An aspartate on one of the target's helices lay at the heart of this site, between an isoleucine and a leucine. The target was a Mor transcription activator domain-containing protein from Vibrio, possibly a single domain of it, and the binder was a nanobody. All structures and changes in binding described here came from computation, not experiment.

Target sequence: MHNQVTINEVNKKLSSINTKKLPERIQFLIDLVGLNDTYLFVSACSGKKLYIPKNPERSKLRKIVSQHALNIISQHFSGEIIEVPKVENFHRLIRNLIIFDWIEQGRTNGEISHAFELSYRQVVNIKKEHHENTLGITS

Starting nanobody: QLQLVESGGGLVQAGGSLRLSCTASGSSDAMGWFRQGPGKEREFVASIHIRRDSTYYVDSVKGRFTISRDNAKNTLYLQMNSLKSEDTAVYYCAAGRSLDEGDFDHWGKGTRVTVSS

A model of the two together, with the target as the first chain:
Amino acid sequence: MHNQVTINEVNKKLSSINTKKLPERIQFLIDLVGLNDTYLFVSACSGKKLYIPKNPERSKLRKIVSQHALNIISQHFSGEIIEVPKVENFHRLIRNLIIFDWIEQGRTNGEISHAFELSYRQVVNIKKEHHENTLGITS
Amino acid sequence: QLQLVESGGGLVQAGGSLRLSCTASGSSDAMGWFRQGPGKEREFVASIHIRRDSTYYVDSVKGRFTISRDNAKNTLYLQMNSLKSEDTAVYYCAAGRSLDEGDFDHWGKGTRVTVSS
Repeated sequence: MHNQVTINEVNKKLSSINTKKLPERIQFLIDLVGLNDTYLFVSACSGKKLYIPKNPERSKLRKIVSQHALNIISQHFSGEIIEVPKVENFHRLIRNLIIFDWIEQGRTNGEISHAFELSYRQVVNIKKEHHENTLGITS
Repeated sequence: QLQLVESGGGLVQAGGSLRLSCTASGSSDAMGWFRQGPGKEREFVASIHIRRDSTYYVDSVKGRFTISRDNAKNTLYLQMNSLKSEDTAVYYCAAGRSLDEGDFDHWGKGTRVTVSS
């Protein structure tokens, strides 16, 4: 089950991620254009250095994000080359939300480790995070 | 429930100036101004993200309109200079959690601005 973060799982989990766990550059984009358009932008241009034209009609983003998001990004970054954050930042959080569901279903550490191609230690750490979340303890 | 009350609308001649105010009953992450002209759909005018101190404008008002905020009074302003007849509209204050138009979920009742030639 490596790369089990599919478009369908993204759609189901995206609104549920804790955006405070995302890098500041992604949080900034979310504040400007919302979660969905930020995900679409980051997914389409993941890890690239991208030139943002002054004219939004000349932007590569024209067919990727909403018109409102396109206008804001073009206005804010007009004439700049920006480094787009990696989409793995989103996928790691979504993956963990899926793993939390598996934990609630009683799946073993071995099942999770195999399905998500994670070390046993990584699975233990994710289970600890889930337990802390259910107790209201986060940091 | 967050309430937004606009004021400052009125009749002004082309080339003139007007300042709109919007007082909010509480805080929000983003605020903005929208307008609806006669026979037109509501359109975005300007917005500000409070924590980011970031402002954005529709192209047709850039250089003429300035959005600003008094954090202590929870009051949003729109300074409108060099007004044109096409600026005639009902102006609405809006608030939400981001500058995304779909995230504006609190709206005022509007204040009318009429620009005569």

Numbering runs sequentially along each chain, not by an antibody scheme. In the starting model, the nanobody's CDR2 and CDR3 loops converged on that aspartate, D31, while other binder residues reached a second target helix carrying H68, I72, Q75 and H76. Each step made one mutation in the working design, meaning the best-ranked nanobody up to that point.

## Step 1: S98H

The binder's S98, a small CDR3 residue resting against the target's D31, became histidine. Predicted binding was much weaker, and the variant could not be placed reliably. A ring may have been too bulky so close to the helix.

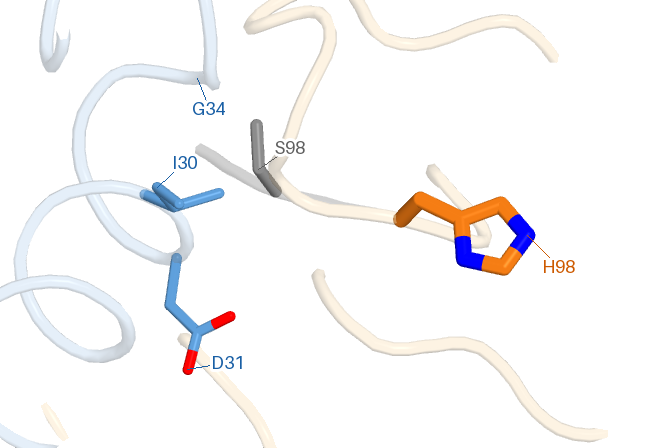
S98H overlaid on the earlier pose near target I30, D31 and G34, with the old side chain gray, the new one orange and target residues blue. These views use one predicted model apiece and draw its polar contacts as dashes; a bond that most other predictions lack is treated as absent in the text.

## Step 2: E101Y

Further along CDR3, E101 lay against the target's H68 and hydrogen-bonded to it. Tyrosine in its place ranked worse, so glutamate stayed. The binding geometry became uncertain, perhaps because the larger, neutral side chain could not reproduce the carboxylate's bond to histidine.

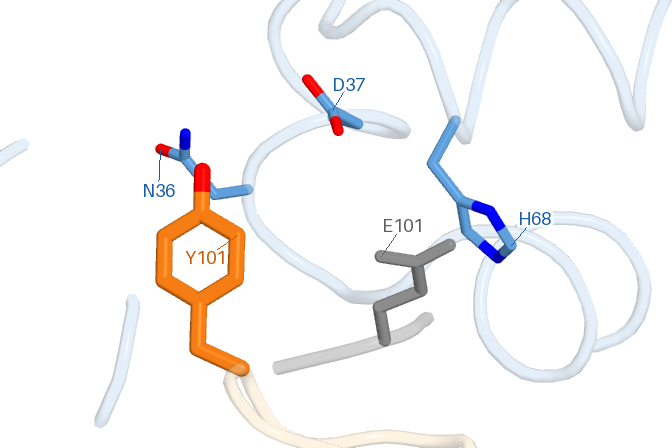
E101Y overlaid on the earlier pose, with target N36, D37 and H68.

## Step 3: L99E

The binder's L99 touched the target's L32, while its backbone hydrogen-bonded to H68 and to the backbone of D31. Mutation to glutamate brought a large predicted loss. No dependable pose emerged; a negative charge was probably unwelcome between a hydrophobic leucine and an acidic aspartate.

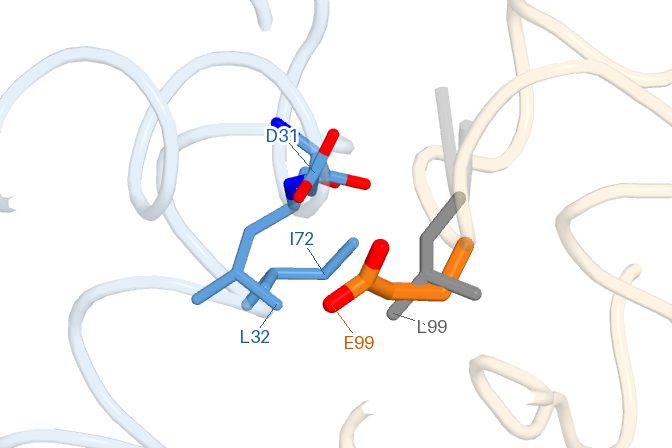
L99E overlaid on the earlier pose, with target D31, L32 and I72.

## Step 4: T55E

At the end of CDR2, T55 only grazed the target's Q75. Changing it to glutamate left the ranking about the same, and the mutation was not kept. Glutamate also just brushed Q75, suggesting that its charge could remain in solvent.

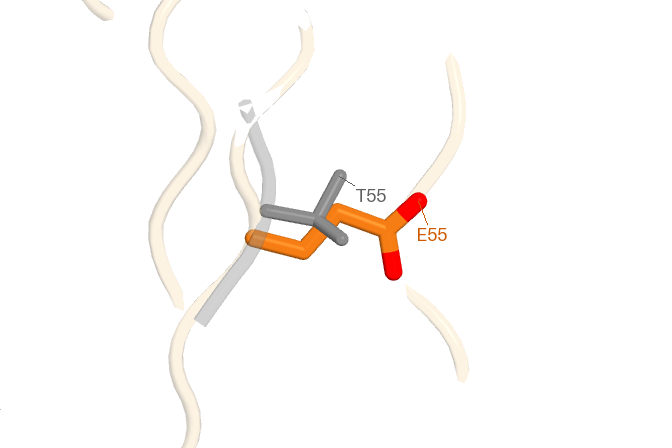
T55E, with no target residue close enough to draw.

## Step 5: H49F

Phenylalanine replaced H49, a CDR2 residue that leaned on the target's D31. The variant ranked far worse, and its contacts could not be trusted. Phenylalanine kept a ring but lacked histidine's polar nitrogens, which plausibly made it a poorer neighbor for a carboxylate.

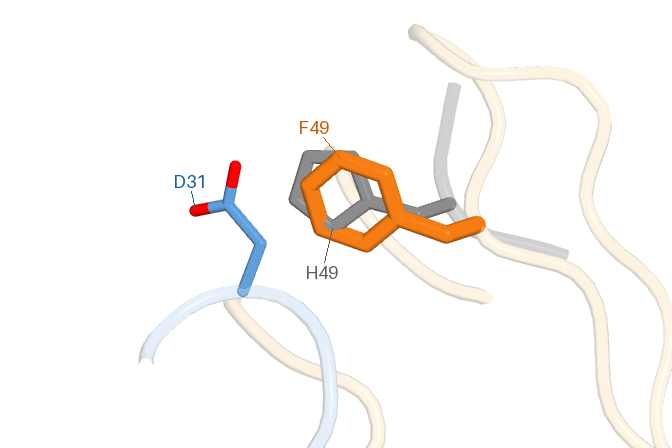
H49F beside target D31.

## Step 6: H49R

The same histidine, still against the target's D31, was next changed to arginine. Predicted binding was far weaker, with no convincing placement. Since even a complementary charge failed here, both substitutions hinted at a need for something compact as well as polar.

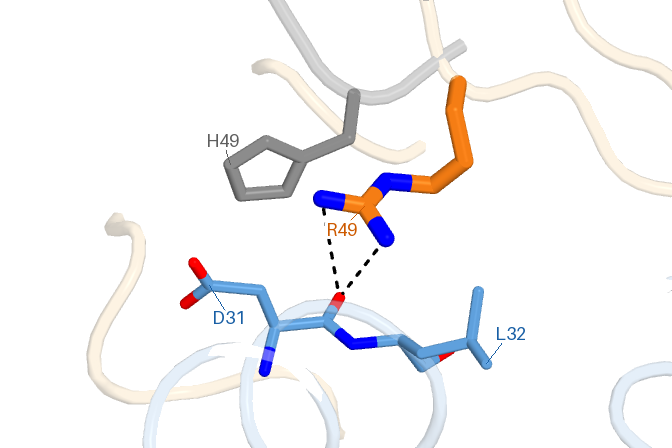
H49R beside target D31 and L32.

## Step 7: Y56S

Just beyond CDR2, Y56 lay across the target's L32, I72, Q75 and H76 and hydrogen-bonded to H76. Shortening it to serine caused a large predicted loss. The pose was left in doubt, but serine was presumably too short to cover the surface that the ring had spanned.

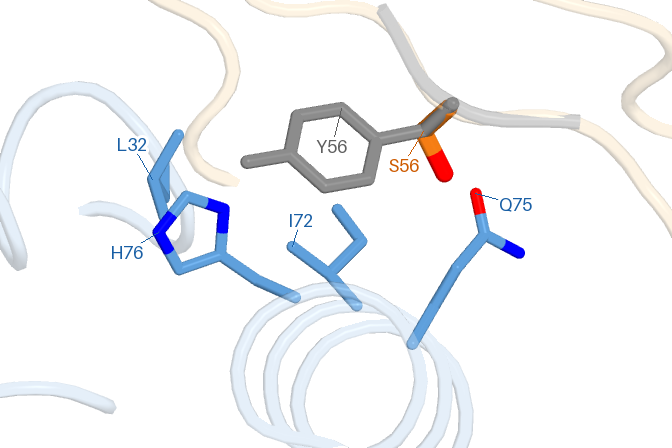
Y56S overlaid on the earlier pose, with target L32, I72, Q75 and H76.

## Step 8: T55L

The binder's T55, in glancing contact with the target's Q75, became leucine. This ranked better and replaced the starting nanobody as the working design.

Leucine itself hardly touched Q75, and the contact changes appeared in CDR3. The backbones of binder L99 and D100 gained hydrogen bonds to the backbone of target L32. L99 also picked up the target's I72 and lost its backbone bond to H68. The benefit may therefore have been indirect, through a small change in how the nanobody sat.

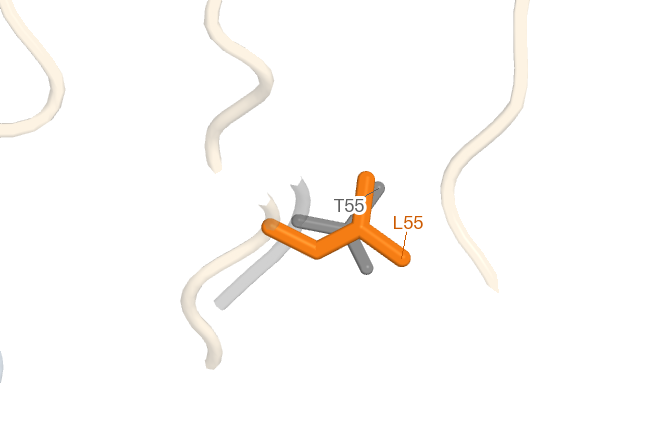
T55L, with no target residue near enough to show.

## Step 9: R52K

In CDR2, R52 formed salt bridges with the target's E24 and D31 and pressed against F28 and D31. Substituting lysine made predicted binding much weaker and left no reliable pose. Charge alone was apparently insufficient: arginine's broad, flat tip can link separate carboxylates and lie against a ring in ways that lysine's amine cannot easily match.

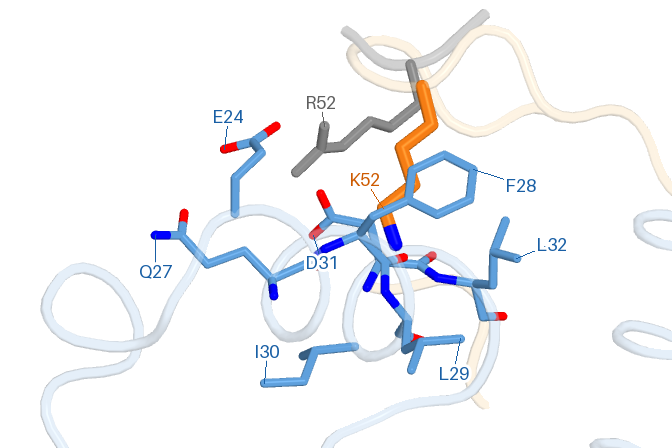
R52K overlaid on the earlier pose, with target residues including E24, F28 and D31.

## Step 10: D100N

Asparagine replaced the binder's D100, which touched the target's V33 and shared a backbone hydrogen bond with L32. In the starting model it had also sat close to the target's D37. The result was a predicted gain, and the mutation was carried forward.

N100 stayed against V33 and made hydrogen bonds to D37 and the backbone of V33. An amide of nearly the same shape had probably turned repulsion between acids into a favorable pairing.

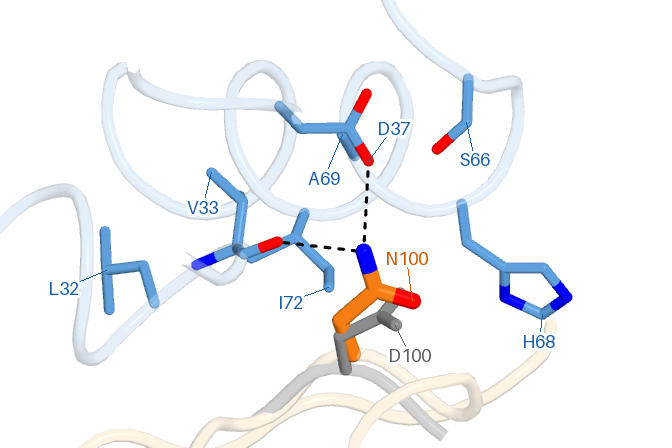
D100N among target residues including L32, V33, D37 and I72.

## Step 11: D53G

The binder's D53, in CDR2, had no lasting contact with the target and was mutated to glycine. Predicted binding was stronger, so G53 joined L55 and N100 in the working design. Glycine made no steady contact either, leaving the gain unexplained by the interface. It might have eased the loop's turn or removed an unhelpful charge near an acidic site.

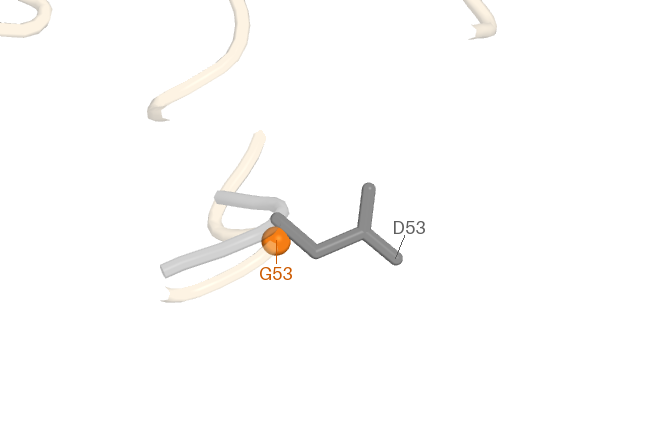
D53G, with no target residue within drawing range.

## Step 12: D103R

In CDR3, D103 skimmed the target's V33 and G34. With arginine there, the design ranked far worse and had no well-defined pose. Such light contacts did not explain the loss, although the added length or reversed charge could have disturbed the loop.

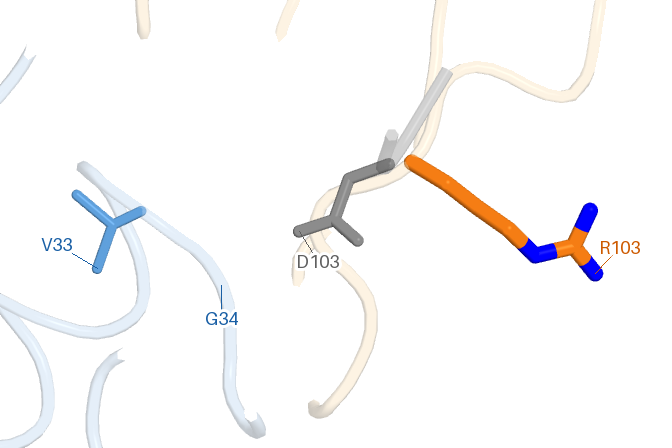
D103R overlaid on the earlier pose, with target V33 and G34.

## Step 13: D103Q

Glutamine was then tried in place of D103, at the fringe of the target's V33 and G34. Predicted binding was essentially unchanged, and aspartate remained. Q103 settled against G34. The negative charge thus seemed dispensable, pointing to size or positive charge as arginine's problem.

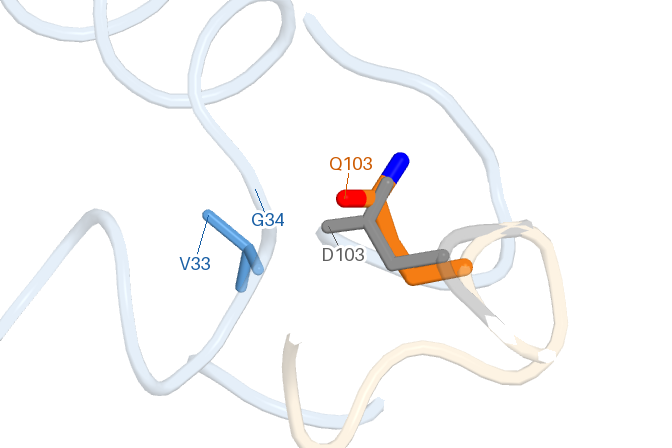
D103Q beside target V33 and G34.

## Step 14: S54T

The CDR2 residue S54, which lightly brushed the target's F28, L32 and H76, became threonine. The ranking hardly moved, so the working design kept serine. Threonine did pack against F28 and L32, suggesting room for a methyl group but little reward for it.

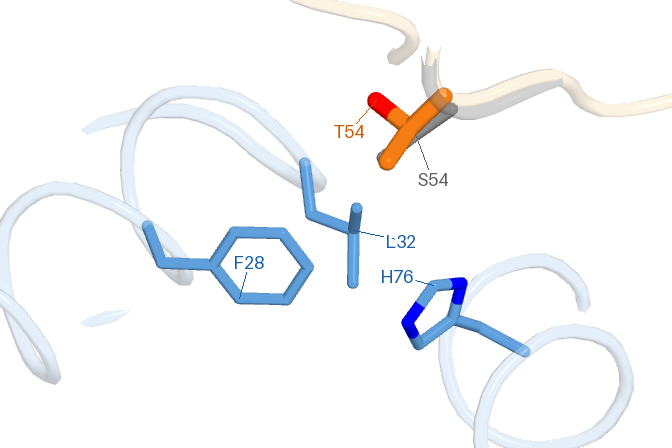
S54T beside target F28, L32 and H76.

## Step 15: S98R

Arginine took the place of the binder's S98, which abutted the target's D31. A large predicted loss followed, with no trustworthy arrangement of the complex. Together with the histidine result, this suggested that space mattered more here than the chance of another salt bridge.

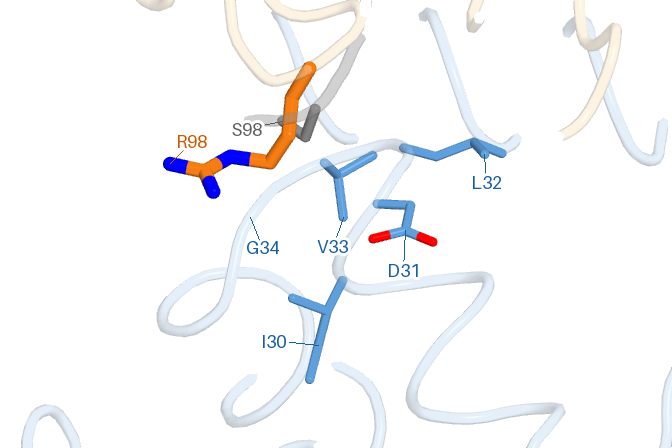
S98R beside the target stretch from I30 to G34.

## Step 16: L99Y

By now the binder's L99 nestled against the target's L32 and I72, with backbone-to-backbone hydrogen bonds to D31 and L32. Exchanging it for tyrosine made predicted binding far weaker. The variant's position was uncertain, but a long, rigid ring may have pushed the paired backbones apart.

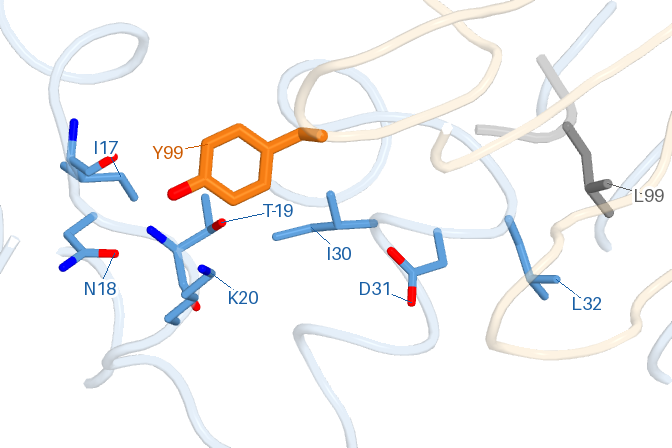
L99Y overlaid on the earlier pose, with target residues including I30, D31 and L32.

## Step 17: R97K

Near the start of CDR3, R97 made no persistent target contact. Lysine there ranked about the same and was not adopted. It likewise held no steady contact, which probably explained why a swap so costly at position 52 was tolerated here.

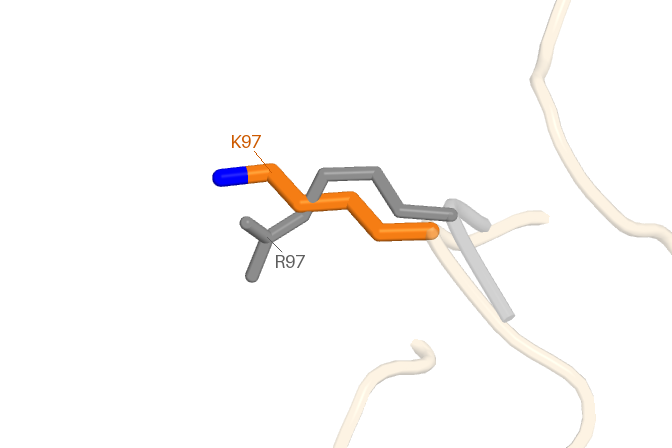
R97K, with no target residue close enough to appear.

## Step 18: L99T

Threonine replaced the binder's L99, whose side chain met the target's L32 and I72 and whose backbone paired with D31 and L32. The variant ranked far worse, and leucine stayed. No credible pose was found. Shorter, more polar and branched next to the backbone, threonine probably could not fill the same hydrophobic space.

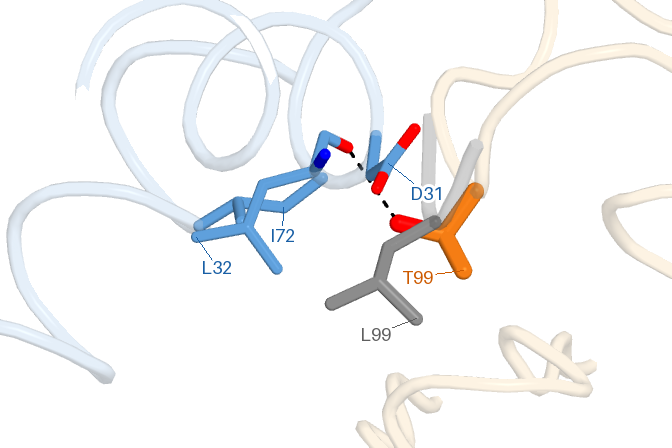
L99T beside target D31, L32 and I72.

## The final design and what the target favored

The best design overall combined T55L, D100N and D53G. It ranked far better than the start, and its interface was predicted with moderate confidence.

Final nanobody: QLQLVESGGGLVQAGGSLRLSCTASGSSDAMGWFRQGPGKEREFVASIHIRRGSLYYVDSVKGRFTISRDNAKNTLYLQMNSLKSEDTAVYYCAAGRSLNEGDFDHWGKGTRVTVSS

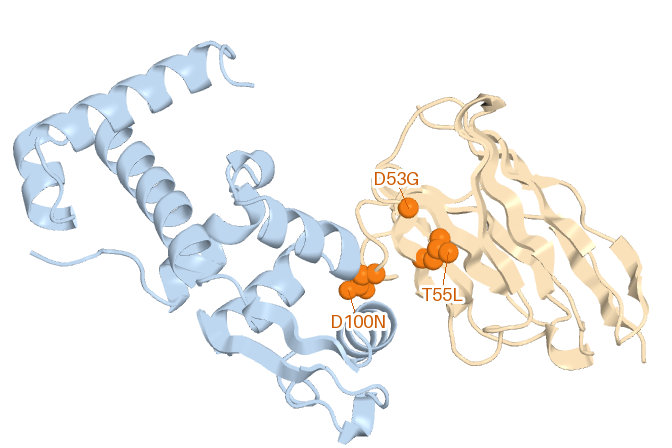
The final complex, with the target pale blue, the binder pale orange and side chains that differ from the start as orange spheres.

Around the target's D31, the predictions favored a closely fitted set of binder residues: histidine at 49, a small serine at 98, and arginine at 52 reaching across to E24. The binder's R51 also formed a salt bridge with D31, but was never varied. Against the target's hydrophobic L32 and I72, they favored leucine at 99, with the CDR3 backbone hydrogen-bonded to the target's own. A neutral amide at 100 suited the nearby target D37.

Along the second helix, they favored glutamate at 101 facing the target's H68, and tyrosine at 56, which in the final model lay on the target's N71, I72 and Q75. At the margins, glycine at 53 and leucine at 55 gave predicted gains for less clear reasons, while positions 54, 97 and 103 tolerated mild changes.

The predictions argued against larger side chains at 49 or 98, a charged, aromatic or small polar residue at 99, trimming 56 to serine, lysine at 52, tyrosine at 101 and an acid facing the target's D37. Although the site was acidic, arginine at 49, 98 or 103 brought large predicted losses, so positive charge appeared useful only where the side chain also fitted.